# Reshaping a nanobody against a DUF3168 protein

A phenylalanine presents its aromatic ring from a β-strand of the target, the DUF3168 domain-containing protein of Odoribacter splanchnicus. Around it lies a mixture of aliphatic, polar and charged side chains.

Target sequence: MKQEISTLIYDTLKGIVEIYPVLADVEDSKNLPVPYAIYQLKESGNKTKETVKKVYDTGIFIVTDTYEIAWEIIHKVEEAINLLDRSSICVSAITGEVKYDGEDRRYVGEMSFTIKKL

Starting nanobody: DVQLVESGGGLVQPGGSLRLSCAASGRTDSIKAMGWFRQAPGKEREFVVAISRLGITVDAVSLEGRFTISRDNAKNTVYLQINSLRPEDTAVYYCASSRSPLRWRSGSEGAYNYWGQGTLVTVSS

Modelled complex:
């Protein structure tokens, strides 16, 4: 189930932006071609006598050369993620912001949202 | 400059719970993430958990989810809830903040720019 959601997010992002693993070496990552994105997925939920509800807290970090491209990609990702909101998947709490990283001289778009699946 | 003040440390029995607080002041607009590290006697300081301004969290896998971070943006404060306390959780707990929008996720001390003085948690029978 977590892998199914991870694959869904990956497939959604790969059509919009280049994806790299979260644990890439920091020194080498400074020279990666932009734009690219990193996503993370955190599963939560408890097993009980009732149906187990799984909640996935998703973070996406988008690295770009310009403020405008960061927002452009955020909006494309938001549109694509909203299309996942259907009868079997609920997407909520989509937020985003863009910050400048003076050390790496890159803009970083951060997006956060929640996925629920039954 | 960012100033971080921890509180809530103390003596607790095994199996108990404790909630630590860290209040940030100063140039809080520069904070991209806040988190917790700990240092047990005779050990290296280790990453516990951190949270971004938007609520994205990263935690150390070895801690098995017993540590939960939350934030109150209105107070520029983060909280660490520690459940099912064990004697090995005895440590000085440090609050830290990062101005880096990406590197804070590594849990490396080098990704954190400002540090609190620490608060002692002792777990003993």
């Amino acid at each position: 189930m977590k892998q199914e959601i991870s694959t869904l997010i990956y497939d959604t992002l790969k059509g919009i932006v280049e994806i790299y693993p979260v644990l890439a070496d920091v020194e080498d990552s400074k020279n990666l071609p932009v734009p690219y994105a990193i996503y993370q997925l955190k599963e939560s939920g408890n097993k009980t006598k009732e149906t187990v509800k799984k909640v996935y807290d998703t973070g996406i970090f988008i690295v770009t050369d310009t403020y405008e491209i960061a927002w452009e990609i955020i909006h494309k990702v938001e549109e694509a993620i909203n299309l996942l909101d259907r009868s079997s998947i609920c997407v909520s709490a989509i937020t985003g912001e863009v910050k400048y990283d003076g050390e790496d001289r890159r803009y970083v778009g951060e997006m956060s949202f929640t996925i629920k699946k039954l | 400059d960012v100033q971080l003040v921890e509180s809530g440390g103390g003596l607790v029995q095994p199996g108990g719970s404790l909630r630590l607080s860290c209040a940030a002041s100063g140039r809080t607009d520069s904070i991209k993430a806040m988190g917790w590290f700990r240092q047990a006697p005779g050990k290296e300081r280790e990453f516990v958990v951190a949270i971004s301004r938007l609520g994205i969290t990263v935690d150390a896998v070895s801690l098995e989810g017993r540590f939960t971070i939350s934030r109150d943006n209105a107070k520029n404060t983060v909280y660490l809830q520690i459940n099912s306390l064990r004697p090995e959780d005895t440590a000085v707990y440090y609050c830290a903040s990062s101005r880096s929008p990406l590197r804070w996720r590594s849990g490396s001390e080098g990704a954190y720019n400002y540090w609190g003085q620490g608060t002692l948690v002792t777990v003993s029978s």

Structures and outcomes alike are computed rather than measured, with each effect resting on a prediction of the interface. Residues are numbered sequentially along each chain, not by an antibody scheme. Each step alters the current lead, the best design so far.

## Step 1: V58I + P101M

Binder Val58 in CDR2 grazes target Gln40, while Pro101 in CDR3 rests on target Asp101 and Val108. The pair is predicted to lose by a wide margin. No reliable pose emerges, so neither substitution can be singled out, and both are dropped.

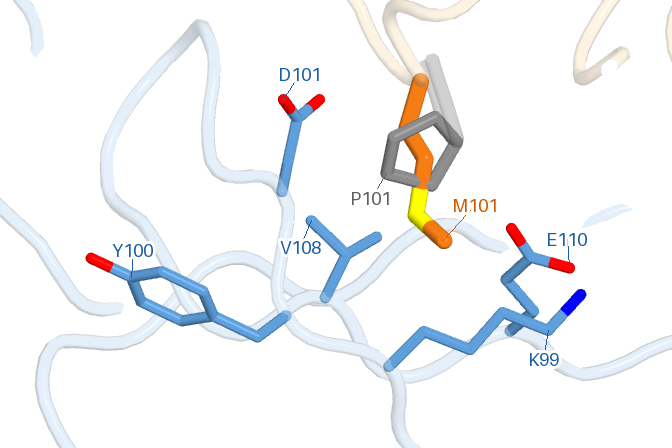
P101M, with the old side chain gray, the new one orange, and target residues including Asp101 and Val108 blue. Throughout, dashed lines are the polar contacts of just the one model drawn; the description keeps to bonds found in a majority of the models.

## Step 2: L54I + R103G

Leu54 in CDR2 lies against target Gly96, Glu97 and Glu110, and Arg103 in CDR3 just reaches target Glu103 and Asp104. In predicted binding, the current lead holds a large advantage. The variant cannot be placed with confidence, leaving the cause unresolved, and it is discarded.

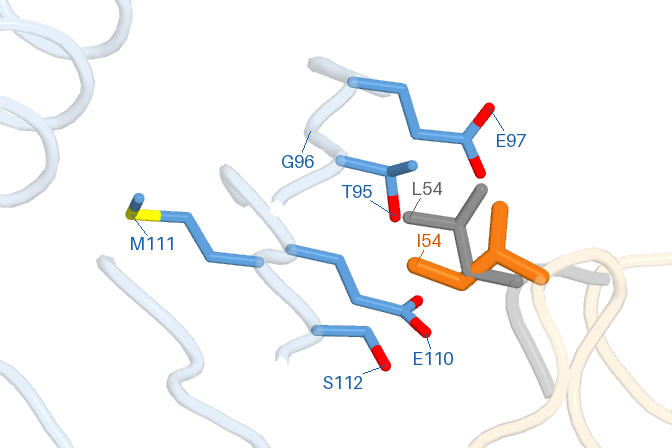
L54I, laid onto the earlier pose beside target Gly96, Glu97 and Glu110.

## Step 3: R105I

Arg105 in CDR3 leans on target Phe61. Isoleucine here appears favorable to modelled binding and is kept. It touches the same ring, plausibly covering it without the cost of partly burying a charge.

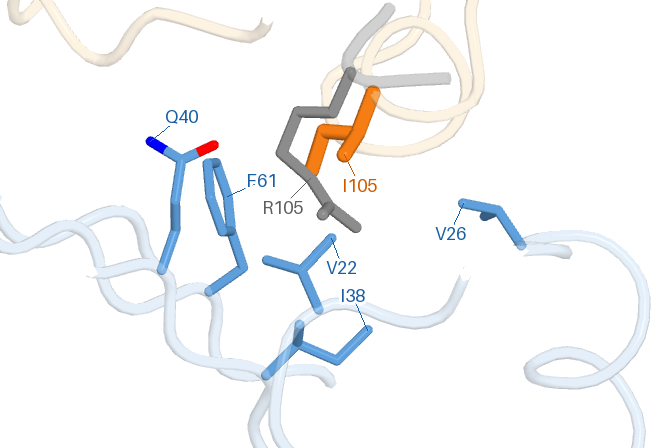
R105I near target Val22, Ile38 and Phe61.

## Step 4: I105Y

The binder's new Ile105, in contact with target Phe61, becomes tyrosine. The variant is predicted to bind far less strongly than the current lead. It has no dependable pose, though a rigid, bulky ring may simply fit poorly here. Isoleucine stays.

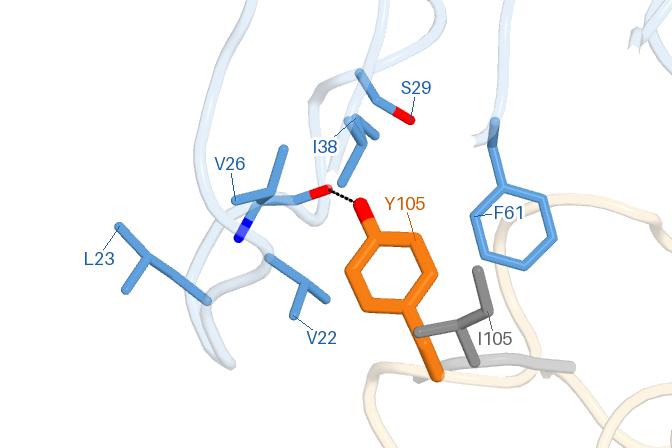
I105Y near target Val22, Val26 and Phe61.

## Step 5: V58I + P101M

This pair returns with Ile105 in place. Binder Val58 brushes target Gln40 and Lys42, while Pro101 meets target Lys99, Asp101 and Val108. The pair is a predicted winner and is carried forward.

Ile58 settles against target Gln40, and Met101 keeps proline's partners while adding a backbone hydrogen bond to target Asp101. Binder Leu54 gains a backbone bond to target Glu110, although binder Ile56 and Trp104 leave target Ser112 and Phe61, respectively. Replacing proline frees a backbone NH, which may help, but the substitutions are not separated, and step 1 shows that their benefit depends on the surrounding sequence.

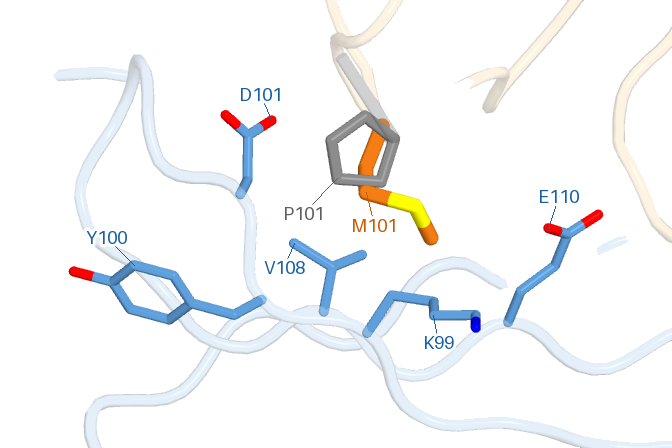
P101M beside target Lys99, Asp101 and Val108.

## Step 6: I105M

Binder Ile105 now touches target Val22 and Phe61. Against methionine, the predicted advantage goes heavily to the current lead, which stands. The variant yields no trustworthy pose, so contacts cannot explain the loss.

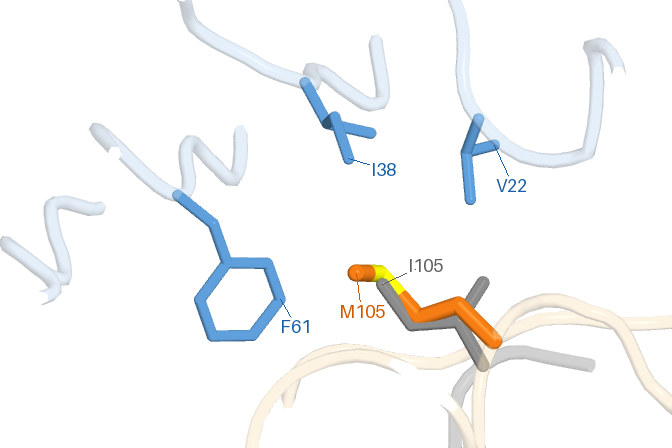
I105M among target Val22, Ile38 and Phe61.

## Step 7: I56T

Ile56 in CDR2 sits over target Gly59, Phe61 and Glu110. Threonine seems inconsequential for predicted binding and is not adopted. It keeps the first two contacts and hydrogen-bonds to the glutamate. Binder Trp104 regains target Phe61, but Leu54 loses its backbone bond to target Glu110, so gains and losses may cancel.

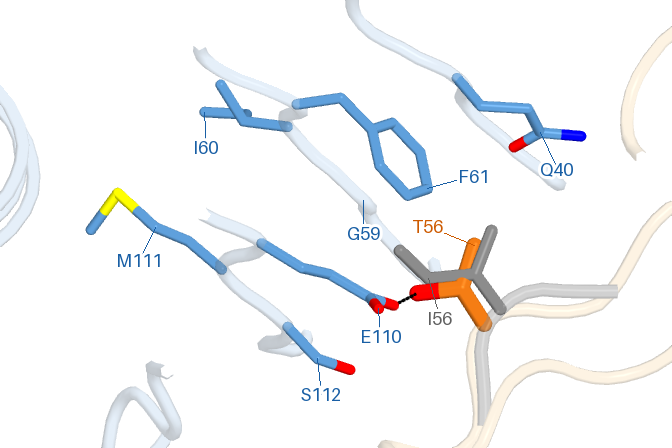
I56T beside target Gly59, Phe61 and Glu110.

## Step 8: K32M + I56T

Lys32 in CDR1 lies against target Lys99, and binder Ile56 still covers target Gly59, Phe61 and Glu110. The double variant is predicted to bind more strongly and becomes the current lead.

Met32 retains the contact with target Lys99. Thr56 adds a contact with target Gln40 and a hydrogen bond to Glu110, while the backbone bond of binder Leu54 moves to target Ser112. Since I56T alone is neutral, K32M probably supplies the gain, alone or in concert with it, perhaps by removing a positive charge beside the target's lysine.

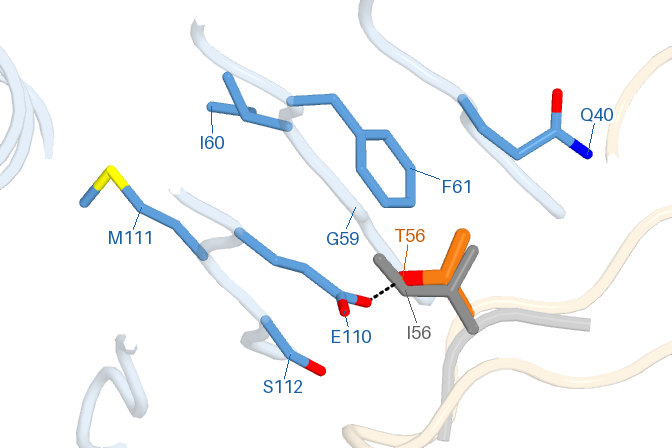
I56T with target Gln40, Phe61, Glu110 and Ser112.

## Step 9: R53K

Arg53 in CDR2 forms a salt bridge with target Glu97 and touches the like-charged target Lys99. Lysine is a predicted loser and is rejected. It makes no lasting contact, and binder Thr56 slips off target Gln40. Arginine's longer reach and broad guanidinium group probably matter more than charge alone.

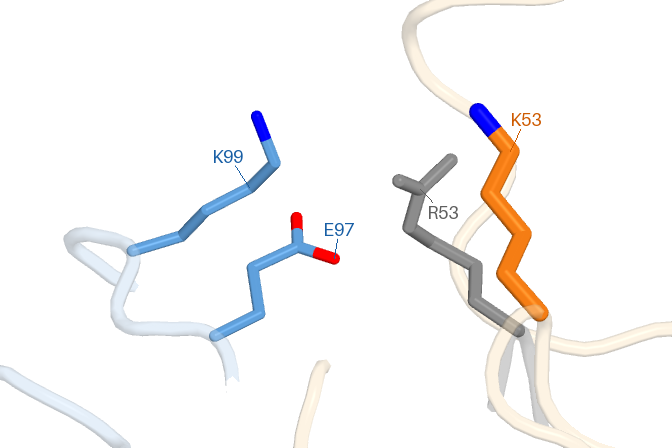
R53K beside target Glu97 and Lys99.

## Step 10: S52N

Ser52 in CDR2 hydrogen-bonds to target Glu110. Compared with the asparagine variant, the current lead has a large predicted advantage and remains. Asn52 preserves the bond, but binder Leu54 loses target Gly96 and Ser112, and Thr56 loses target Gln40. The larger side chain seems to displace its neighbors.

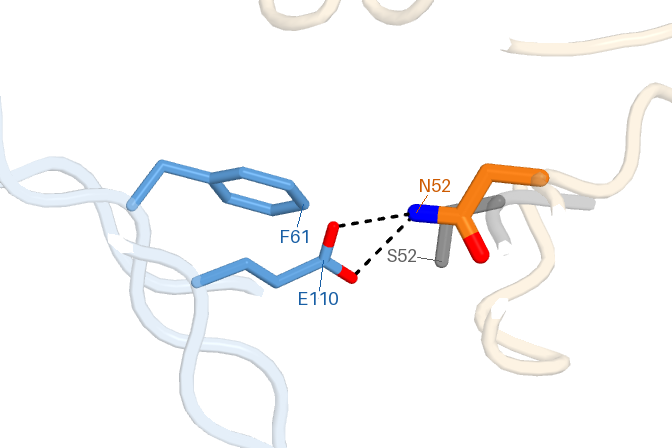
S52N near target Phe61 and Glu110.

## Step 11: T56K + M101I

Binder Thr56 contacts target Gln40, Gly59, Phe61 and Glu110, while Met101 engages target Lys99, Asp101 and Val108. Together, the substitutions appear highly unfavorable to modelled binding and are dropped. No credible pose results. A long lysine or a β-branched isoleucine could each crowd the interface, but their effects cannot be separated.

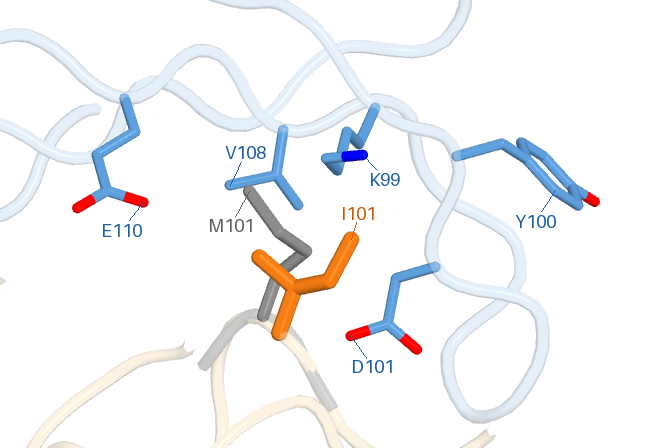
M101I near target Lys99, Asp101 and Val108.

## Step 12: N113Y

Asn113 in CDR3 makes only glancing contact with target Glu103. The tyrosine variant is expected to bind about as strongly as the current lead and is not retained. Its ring finds no stable partner, consistent with a position at the rim of the interface.

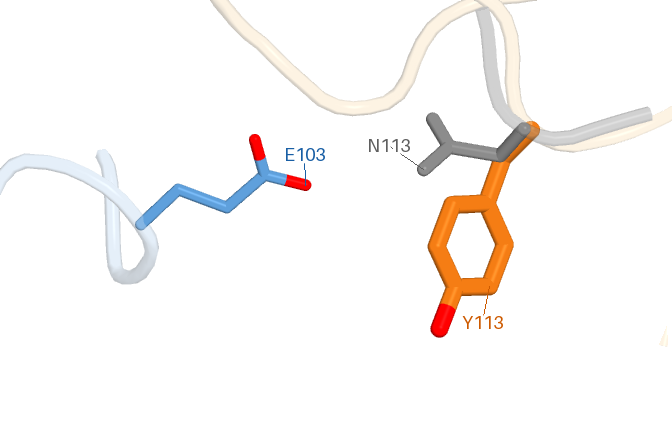
N113Y near target Glu103.

## Step 13: S52R

Binder Ser52, the hydrogen-bond partner of target Glu110, now becomes arginine. The prediction makes this a heavy loser, so serine stays. Arg52 forms a salt bridge with that glutamate, but the pose shifts. Although binder Ser100 gains a hydrogen bond to target Asp104, Arg53 loses its bridge to target Glu97 and Leu54 leaves target Gly96. As with asparagine, extra bulk is the likely problem.

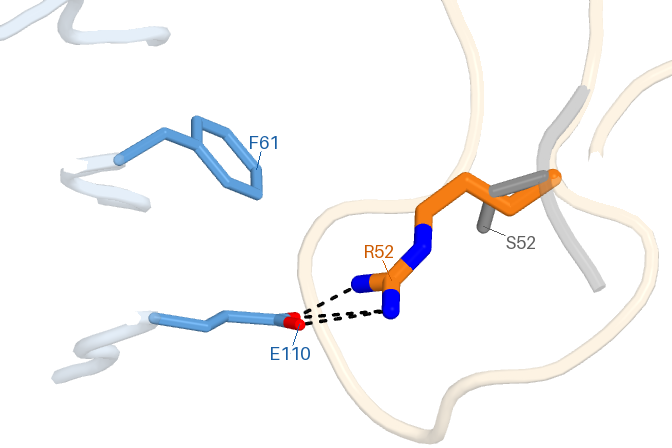
S52R near target Phe61 and Glu110, with the old binder laid onto the new pose.

## Step 14: L54Y

Binder Leu54 nestles among target Thr95, Gly96, Glu97 and Glu110, with a backbone bond to target Ser112. Against tyrosine, predicted binding strongly favors the current lead, which is kept. The pose shifts, Tyr54 lands on target Lys99, and binder Ser52 and Arg53 lose their bonds to the target's glutamates. New contacts with target Lys42 and Asp104 do not compensate. The ring probably cannot fit where leucine sits.

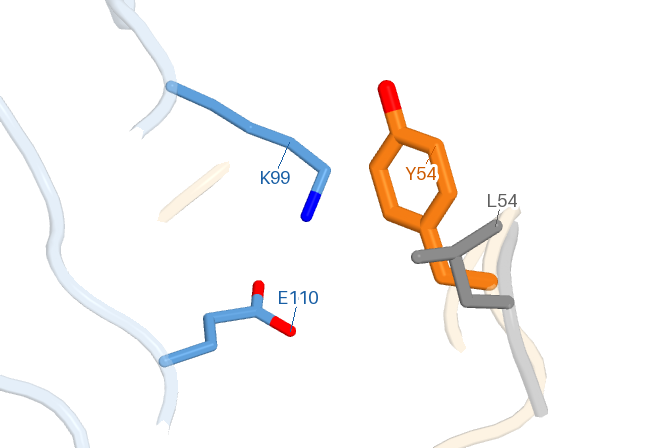
L54Y near target Lys99 and Glu110, with the old binder laid onto the new pose.

## Step 15: I105M

This substitution recurs with Met32 and Thr56 in the binder, where Ile105 touches target Val26 and Phe61. Here methionine appears favorable to predicted binding and is adopted.

Met105 contacts target Val22 and Phe61. Binder Ser52 also reaches that ring, Arg53 lies against target Glu97, and Asn113 hydrogen-bonds to target Glu103. A flexible side chain may let the loops settle, but only in this background, and the contacts do not explain the contrast with step 6.

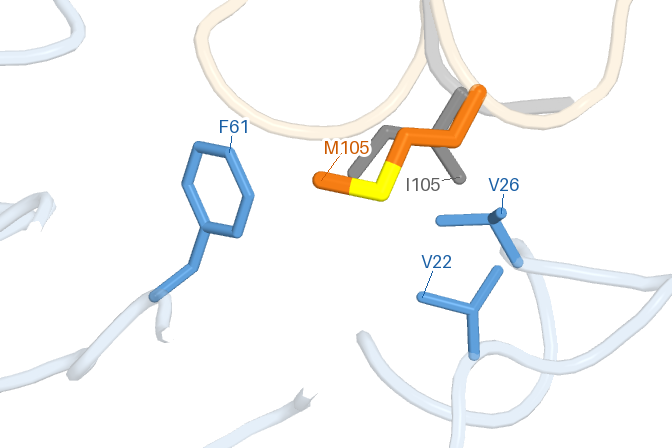
I105M among target Val22, Val26 and Phe61.

## Step 16: T57S

Thr57 in CDR2 makes a backbone hydrogen bond to target Gln40 and another hydrogen bond to target Lys42. The serine variant is predicted to bind about as well as the current lead. Both bonds survive, suggesting that the methyl group contributes little. Threonine stays.

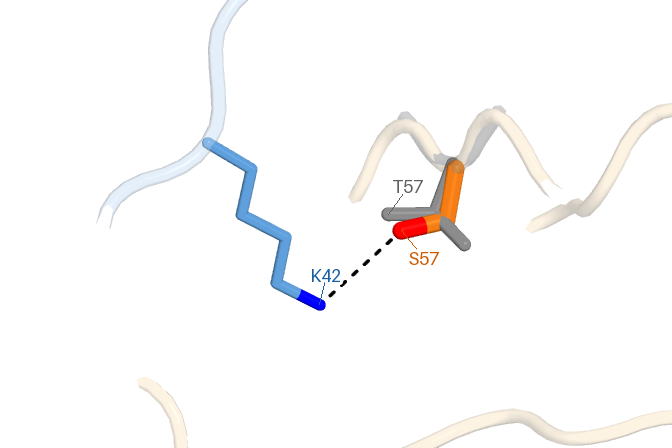
T57S beside target Lys42.

## The resulting design and what the target favors

The best design comes from step 15. It carries K32M + I56T + V58I + P101M + R105M and is predicted to bind far better than the starting nanobody, with a confidently modelled interface.

Final sequence: DVQLVESGGGLVQPGGSLRLSCAASGRTDSIMAMGWFRQAPGKEREFVVAISRLGTTIDAVSLEGRFTISRDNAKNTVYLQINSLRPEDTAVYYCASSRSMLRWMSGSEGAYNYWGQGTLVTVSS

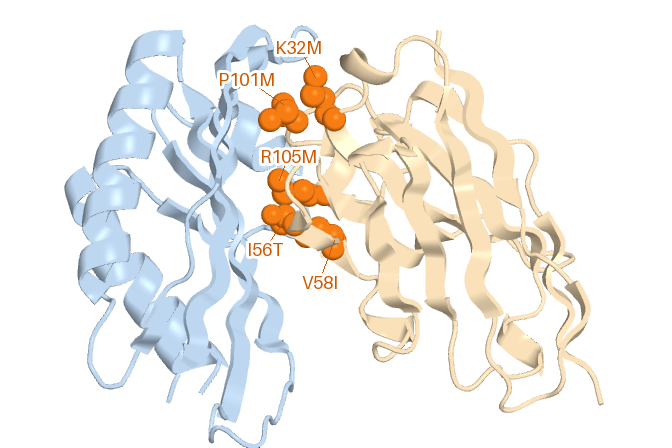
The final complex, with the target pale blue, the binder pale orange, and side chains that differ from the start as orange spheres.

The predictions favor aliphatic cover for target Phe61, supplied by binder Leu102 and by isoleucine or methionine at 105, depending on the background. In CDR2, they favor a small serine at 52 facing target Glu110, arginine at 53 reaching target Glu97, and leucine at 54. Position 56 accepts isoleucine or threonine, and 57 accepts threonine or serine as a partner for target Lys42.

Beside target Lys99, an uncharged methionine at binder position 32 appears preferable to lysine. Binder Ile58 and Met101 are supported only as a pair, and only once Arg105 is replaced. Binder Arg99 and Arg103 complement the target's acidic loop at Glu103 and Asp104.

The predictions argue against larger residues at 52, lysine at 53, and tyrosine at 54 or 105. They also favor retesting rejected substitutions after the interface changes, because the same side chain can fare very differently in a new background.